Scientist: The target is an acyl carrier protein from Streptosporangiales: MSGPVDVERVVHQIICDILGQTPDELGTEQPLAAHGWDSLASLEGLAVLESELGVALDLRAFHAAHTVRQMADLVAGELTLKANTR

The starting nanobody, numbered sequentially: QVQLQESGGGVVGPGGSLRLACAFSGRTDSIKAIAWFRQTPGEERDFVAAIQWSSGSTSYGDFVEGRFTITRDNAKNTVNLQMNFLKPEDTADYYCAAFLLGEGRRRSIYWGQGTQVTVSS

Folding the sequences together gives this model.
Amino acid sequence: MSGPVDVERVVHQIICDILGQTPDELGTEQPLAAHGWDSLASLEGLAVLESELGVALDLRAFHAAHTVRQMADLVAGELTLKANTR
Amino acid sequence: QVQLQESGGGVVGPGGSLRLACAFSGRTDSIKAIAWFRQTPGEERDFVAAIQWSSGSTSYGDFVEGRFTITRDNAKNTVNLQMNFLKPEDTADYYCAAFLLGEGRRRSIYWGQGTQVTVSS
Repeated sequence: MSGPVDVERVVHQIICDILGQTPDELGTEQPLAAHGWDSLASLEGLAVLESELGVALDLRAFHAAHTVRQMADLVAGELTLKANTR
Repeated sequence: QVQLQESGGGVVGPGGSLRLACAFSGRTDSIKAIAWFRQTPGEERDFVAAIQWSSGSTSYGDFVEGRFTITRDNAKNTVNLQMNFLKPEDTADYYCAAFLLGEGRRRSIYWGQGTQVTVSS
């Protein structure tokens, strides 16, 4: 764990926790709606991700994300911006 | 321990406008977002709009199509939903919800009791 944070793995675990599922039950490219993800879960997920990863996520972009991979891409992008604005 | 109360619902004709308010009080320091949802009998709850506390960023359900605006009024401890160009399909009970995140990932959602919006043709 001395390398860069694996954003996708961290996001994947957080989203699984919100859904009450294990990582084996939810593929990172599977549509979240098929696993019961809705706008309520999306708002909860945003709050947890911002708190845990120290980022500010755009609400509109996050609600439009359909998979764990897409959410992880948003988080990774914000982490890059945070590092560049030191 | 957040209390929410909706107001501003009523009966209007098609094309009319209403302004809903969600008054919130109590321990509000953990609020991360406030959102509006609506529900019609026999259907699942629809997302209407949300405003993020940290940035003021907003999001809307697809059916809104630019007709509604969510705003935050810090002086009055309210979140408002301006609803323009109302259609009969907007008829529903409208609920506000506050999303809180405390220490240790404690997630909480507090709901208001709802306010009825009826758009009669």

How does it sit?

Colleague: Its CDR3 and framework cover a helical patch around target Leu40, Leu43 and Glu44, while CDR2 reaches target Glu50 and Leu59. All structures and outcomes here are model predictions, untested by experiment.

Scientist: CDR3's Ile109 touches target Leu40 and Glu44. Is Ile109Pro expected to keep, gain or lose binding?

Colleague: It is predicted to gain, and becomes the baseline. Proline retains only Leu40, and binder Arg105 loses its salt bridge to target Glu52. The contacts don't explain the gain; proline may stiffen the loop.

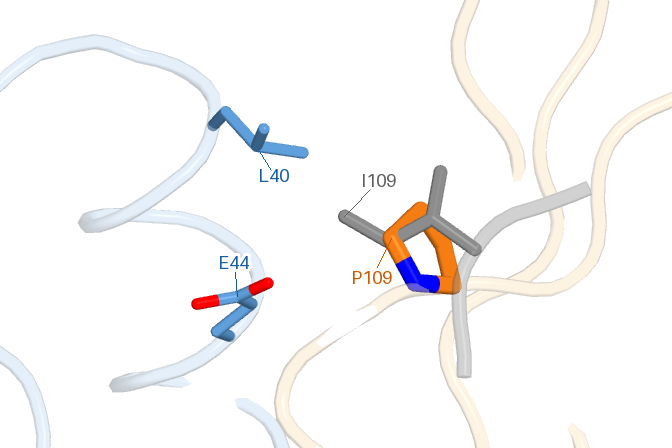
Ile109Pro beside target Leu40 and Glu44, with the old side chain gray, the new one orange and target residues blue. Only one of the repeated predictions is pictured each time, with dashes for its possible hydrogen bonds; the text goes by what most predictions agree on, which may be fewer bonds.

Scientist: CDR2's Gln52 hydrogen-bonds to target Glu50 and the Leu57 and Leu59 backbone, while CDR3's Leu101 touches target Ser51. Does Gln52Arg/Leu101Phe make a stronger partner?

Colleague: No, a far weaker one is predicted, with no reliable placement on the target. Either larger side chain might crowd the interface.

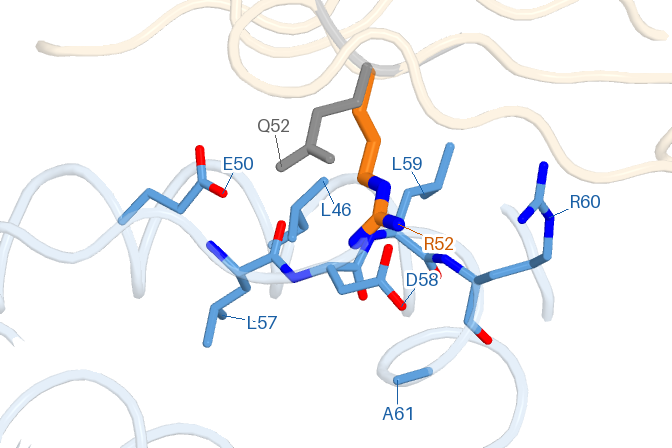
Gln52Arg, overlaid on the earlier pose, near target Glu50, Leu57 and Leu59.

Scientist: Binder Ala50 touches target Leu43, and binder Phe99 touches target Leu40, Leu43 and Glu44. Binder Arg107 pairs with target Glu44 and reaches Asp17 and Ile18. What is expected of Ala50Pro/Phe99Met/Arg107Gly?

Colleague: Binding is predicted to be severely impaired, and the mutant's position is uncertain. Losing arginine's salt bridge or forcing proline into a strand could each be responsible.

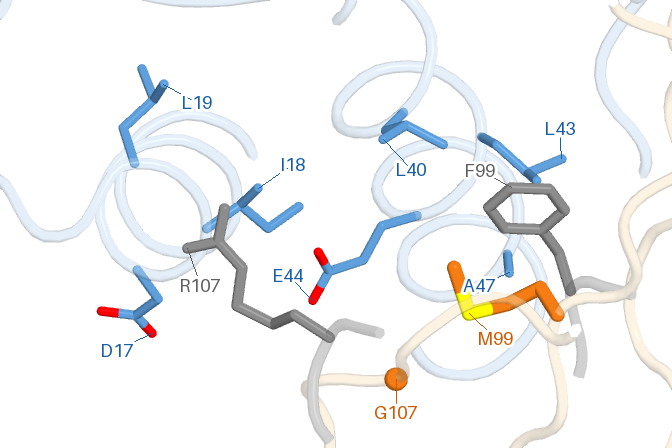
Phe99Met and Arg107Gly near target Asp17, Ile18, Leu40 and Glu44.

Scientist: CDR2's Ser57 grazes target Asp58, Leu59 and Arg60, and binder Leu101 still meets target Ser51. Which way would Ser57Pro/Leu101Met move predicted binding?

Colleague: Sharply downward, most likely, with no trustworthy pose. Proline may distort CDR2, though methionine could contribute.

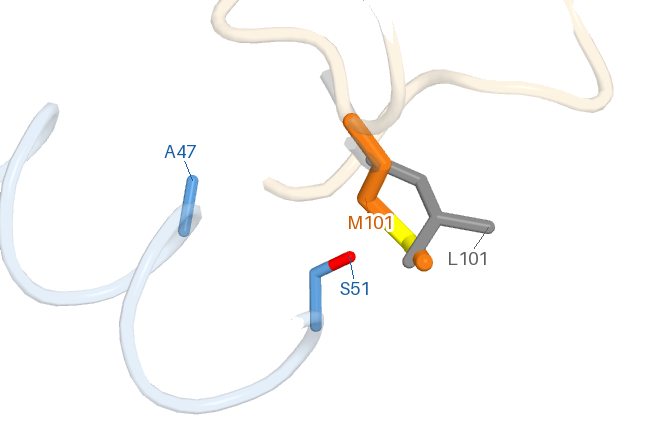
Leu101Met near target Ala47 and Ser51.

Scientist: CDR1's Ala33 only brushes target Leu43. What does Ala33Ile do to affinity?

Colleague: It raises predicted affinity and is kept. Isoleucine rests against target Leu43 and Leu46, plausibly filling a hydrophobic gap. Binder Arg105 also regains target Glu52, while binder Lys32 leaves target Ala47.

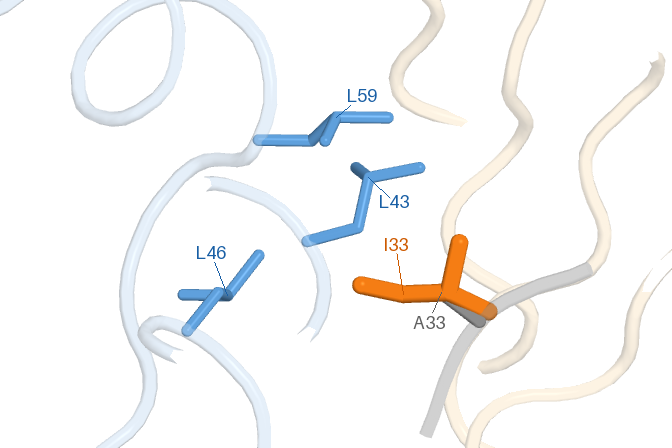
Ala33Ile beside target Leu43 and Leu46.

Scientist: Binder Gln52 still hydrogen-bonds to target Glu50 and the nearby backbone. How does Gln52Lys change affinity?

Colleague: It leaves computed affinity about unchanged, so glutamine stays. Lysine forms a salt bridge with Glu50 and keeps the bond to target Leu57, but loses target Leu59. Binder Thr58 also releases target Arg60, so gains and losses may cancel.

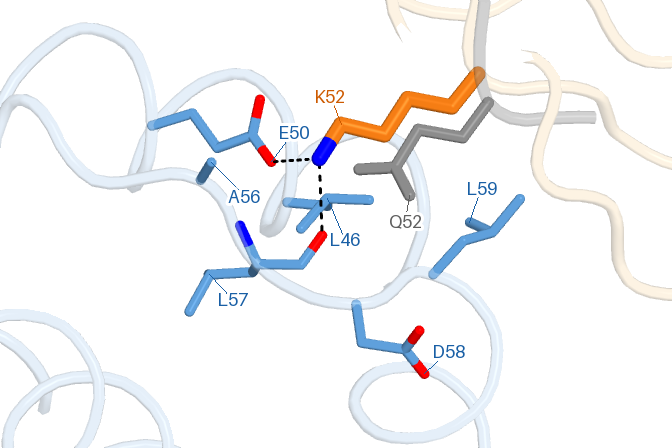
Gln52Lys near target Glu50, Leu57 and Leu59.

Scientist: Binder Ser57 now hydrogen-bonds to target Asp58. Should Ser57Tyr keep, gain or lose binding?

Colleague: It is expected to lose, and is dropped. Tyrosine leans on Asp58 without that bond, and binder Thr58 loses its bonds to target Arg60. The ring may be too bulky for this edge.

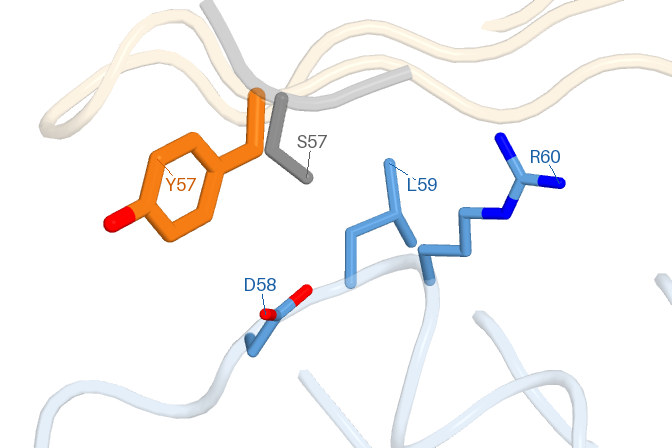
Ser57Tyr near target Asp58, Leu59 and Arg60.

Scientist: In CDR3, Phe99 covers target Leu40, Leu43 and Glu44, Leu101 meets target Ser51, and Pro109 meets target Leu40. Does Phe99Val/Leu101Ile/Pro109Val give a stronger partner?

Colleague: Yes, the predictions say so, and all three edits carry forward. Val99 touches only Glu44, but Ile101 spans target Ala47, Val48 and Ser51, and Val109 reaches Leu40 and Glu44. Binder Arg107 gains a salt bridge to Glu44, and binder Lys32 returns to Ala47. Together, these compact, branched side chains may seat the loop better against the helix.

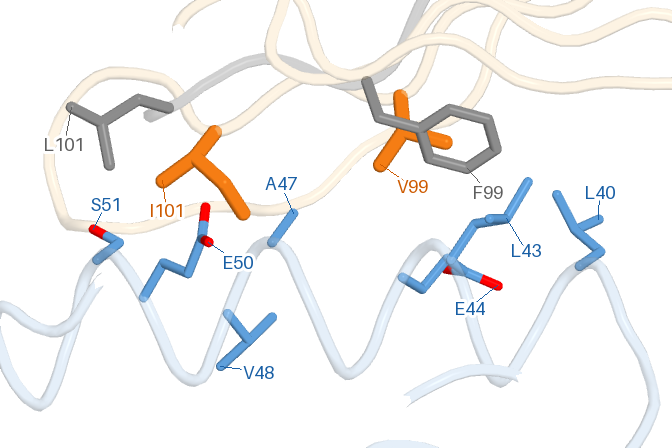
Phe99Val and Leu101Ile along target Leu43, Glu44, Ala47, Val48 and Ser51.

Scientist: Binder Gln52 contacts target Leu46, Glu50, Leu57 and Leu59, and binder Arg105 pairs with target Glu52. What is the outlook for Gln52Lys/Arg105Gly?

Colleague: Binding is predicted to improve, making this the baseline. Lysine forms a salt bridge with Glu50 and holds the Leu57 backbone, while glycine makes no lasting contact. Arg105's salt bridge thus seems dispensable. Lysine alone was neutral earlier, so the gain could come from glycine, the pairing or the altered surroundings.

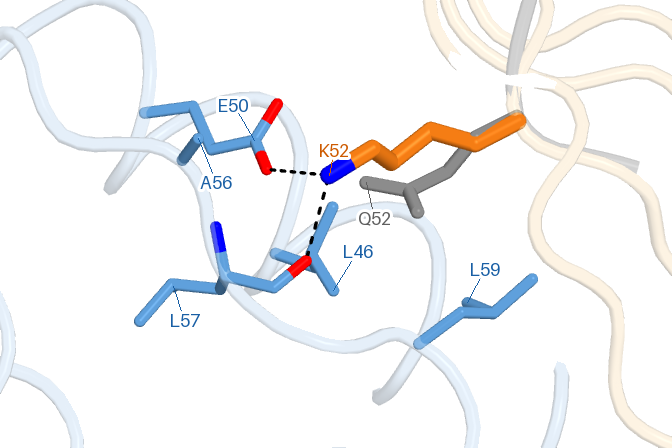
Gln52Lys near target Leu46, Glu50 and Leu57.

Scientist: Binder Ile101 lies across target Ala47, Val48 and Ser51, and binder Gly105 is free. Where would Ile101Phe/Gly105Ile take predicted binding?

Colleague: Downward, most likely, so both are discarded. Phenylalanine trades Ala47 for target Glu52, and Ile105 finds no steady partner. The ring may fit the helix poorly, or the loop may miss glycine's flexibility.

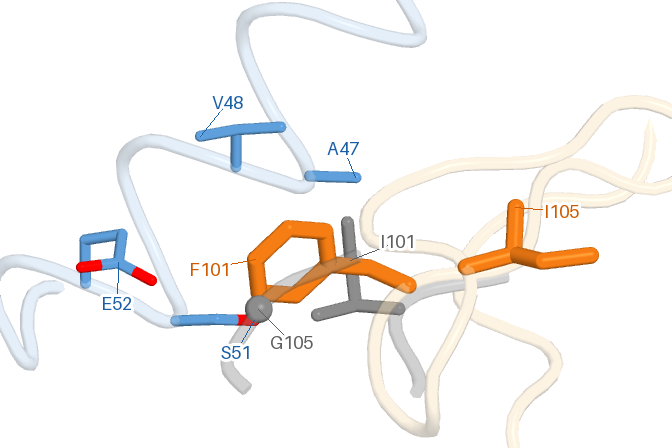
Ile101Phe and Gly105Ile near target Ala47, Val48, Ser51 and Glu52.

Scientist: CDR1's Asp29 makes no steady contact with the target. What does Asp29Ser do to affinity?

Colleague: It leaves predicted affinity about the same, and aspartate stays. Serine makes no lasting contact either, consistent with a position outside the interface.

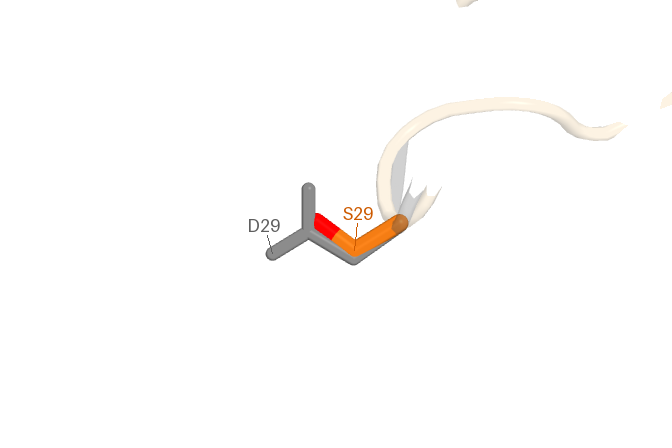
Asp29Ser, with no target residue close enough to draw.

Scientist: In CDR2, Trp53 has no steady partner and Ser57 skims target Leu59. How does Trp53Met/Ser57Gly change affinity?

Colleague: It is expected to raise it, and both edits are kept. Methionine stays clear of the target and glycine still only skims Leu59, so contacts offer no explanation. The loop may adopt its shape more easily.

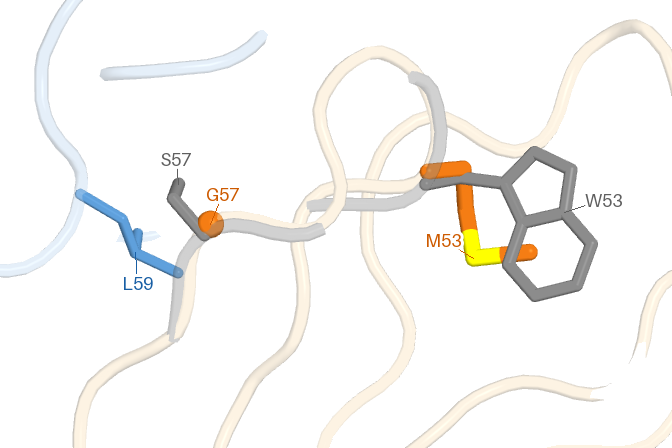
Trp53Met and Ser57Gly near target Leu59.

Scientist: CDR1's Lys32 rests on target Ala47. Would Lys32Phe keep, gain or lose binding?

Colleague: A loss is expected, so lysine remains. Phenylalanine keeps Ala47 and adds target Ser51, yet that does not pay off. Perhaps lysine's charge better suits this acidic surface.

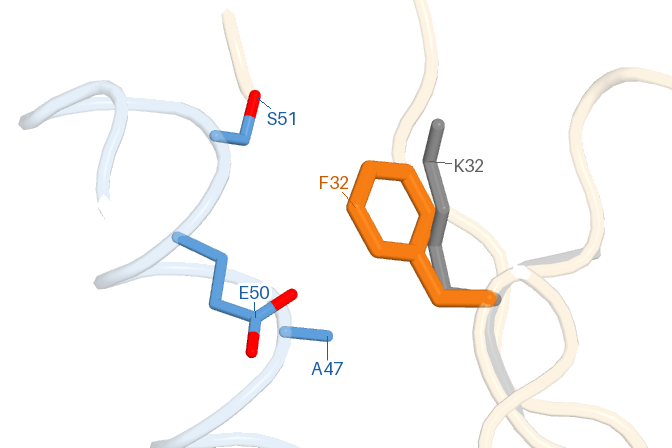
Lys32Phe near target Ala47, Glu50 and Ser51.

Scientist: Binder Ile33 and Ala50 both touch target Leu43, and binder Gly57 grazes target Leu59. Is Ile33Leu/Ala50Ile/Gly57Asn a stronger partner?

Colleague: No, it is predicted to be much weaker. Leu33 adds target Leu46, and Ile50 and Asn57 press on Leu59. However, binder Lys32, Phe37 and Phe47 lose target Ala47, Leu40 and Ser39, respectively. The combined bulk may lever the surfaces apart.

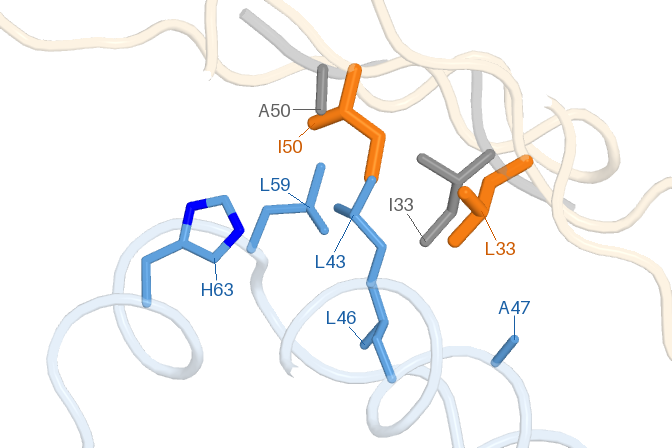
Ile33Leu and Ala50Ile near target Leu43, Leu46 and Leu59.

Scientist: Binder Ala35 brushes target Leu43, binder Ser59 touches target Leu59 and Arg60, and binder Val109 meets target Leu40 and Glu44. What is expected of Ala35Val/Ser59Gln/Val109Ile?

Colleague: Binding is predicted to suffer, so the baseline stands. Val35 reaches Leu43, Gln59 leaves Arg60 and hydrogen-bonds to target His63, and Ile109 keeps valine's partners. Binder Phe37 loses Leu43 and binder Phe47 loses His63, suggesting that the larger residues displace useful framework packing.

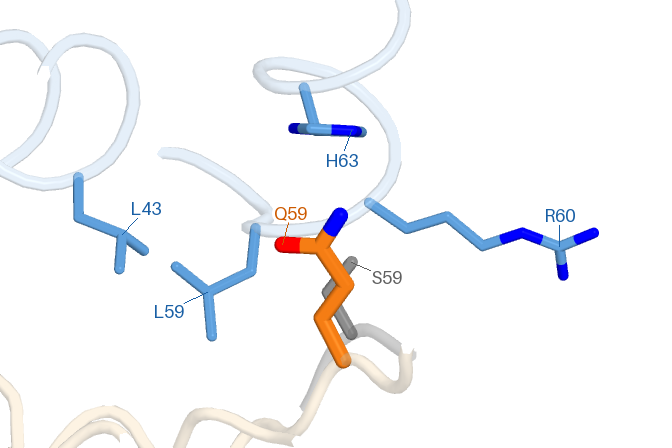
Ser59Gln near target Leu59, Arg60 and His63.

Scientist: Binder Gly57 skims target Leu59, while binder Ser59 rests on that leucine and target Arg60. Which way would Gly57Leu/Ser59Gly send modelled binding?

Colleague: Most likely downward, and neither is kept. Both new residues only graze Leu59, so serine's packing is lost with nothing to replace it, which may explain the decline.

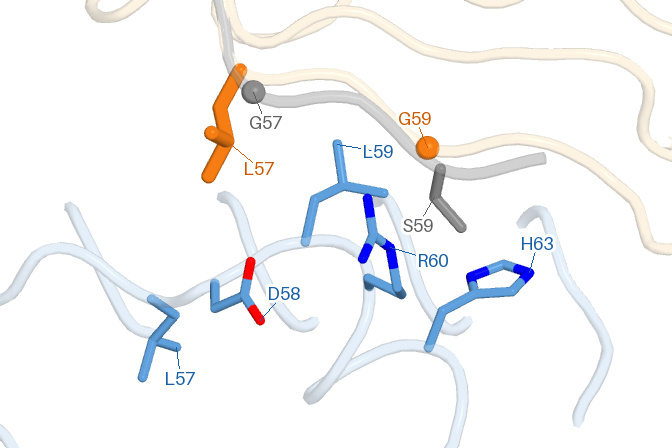
Gly57Leu and Ser59Gly near target Asp58, Leu59 and Arg60.

Scientist: Which design comes out best?

Colleague: The one carrying Ala33Ile/Gln52Lys/Trp53Met/Ser57Gly/Phe99Val/Leu101Ile/Arg105Gly/Ile109Val. It is predicted to bind far better than the start, with a confidently modelled interface.

Its sequence: QVQLQESGGGVVGPGGSLRLACAFSGRTDSIKIIAWFRQTPGEERDFVAAIKMSSGGTSYGDFVEGRFTITRDNAKNTVNLQMNFLKPEDTADYYCAAVLIGEGGRRSVYWGQGTQVTVSS

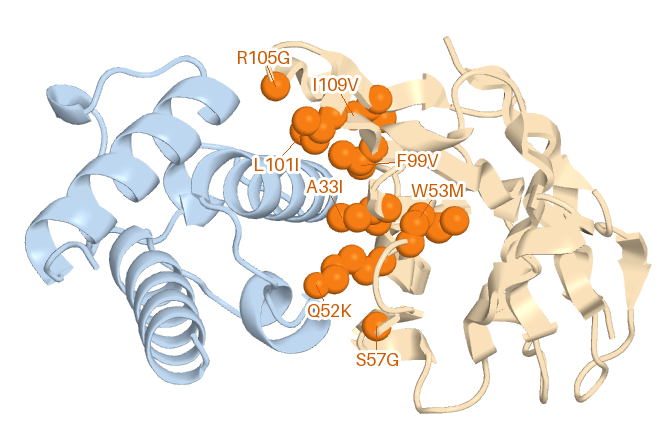
The final complex, with the target pale blue, the binder pale orange and changed side chains as orange spheres.

Scientist: What does this target want from a binder?

Colleague: The predictions favor compact hydrophobic side chains along its helix: binder Ile33 on target Leu43, binder Ile101 across target Ala47, Val48 and Ser51, and valines at binder 99 and 109 beside target Glu44. Framework Phe37 and Phe47 complete the packing, from target Ser39 to His63.

Positive charge suits the acidic rim, with binder Lys52 pairing with target Glu50 and binder Arg107 with target Asp17 and Glu44. Small residues are favored at binder 35, 50, 57 and 59, ideally glycine at 57 and serine at 59.

Avoid aromatic rings at binder 32 and 57. Phenylalanine at 101 and proline at 50 or 57 also look risky, though they appear only alongside other edits. Above all, extra contacts do not guarantee better predicted binding, especially when they displace existing packing.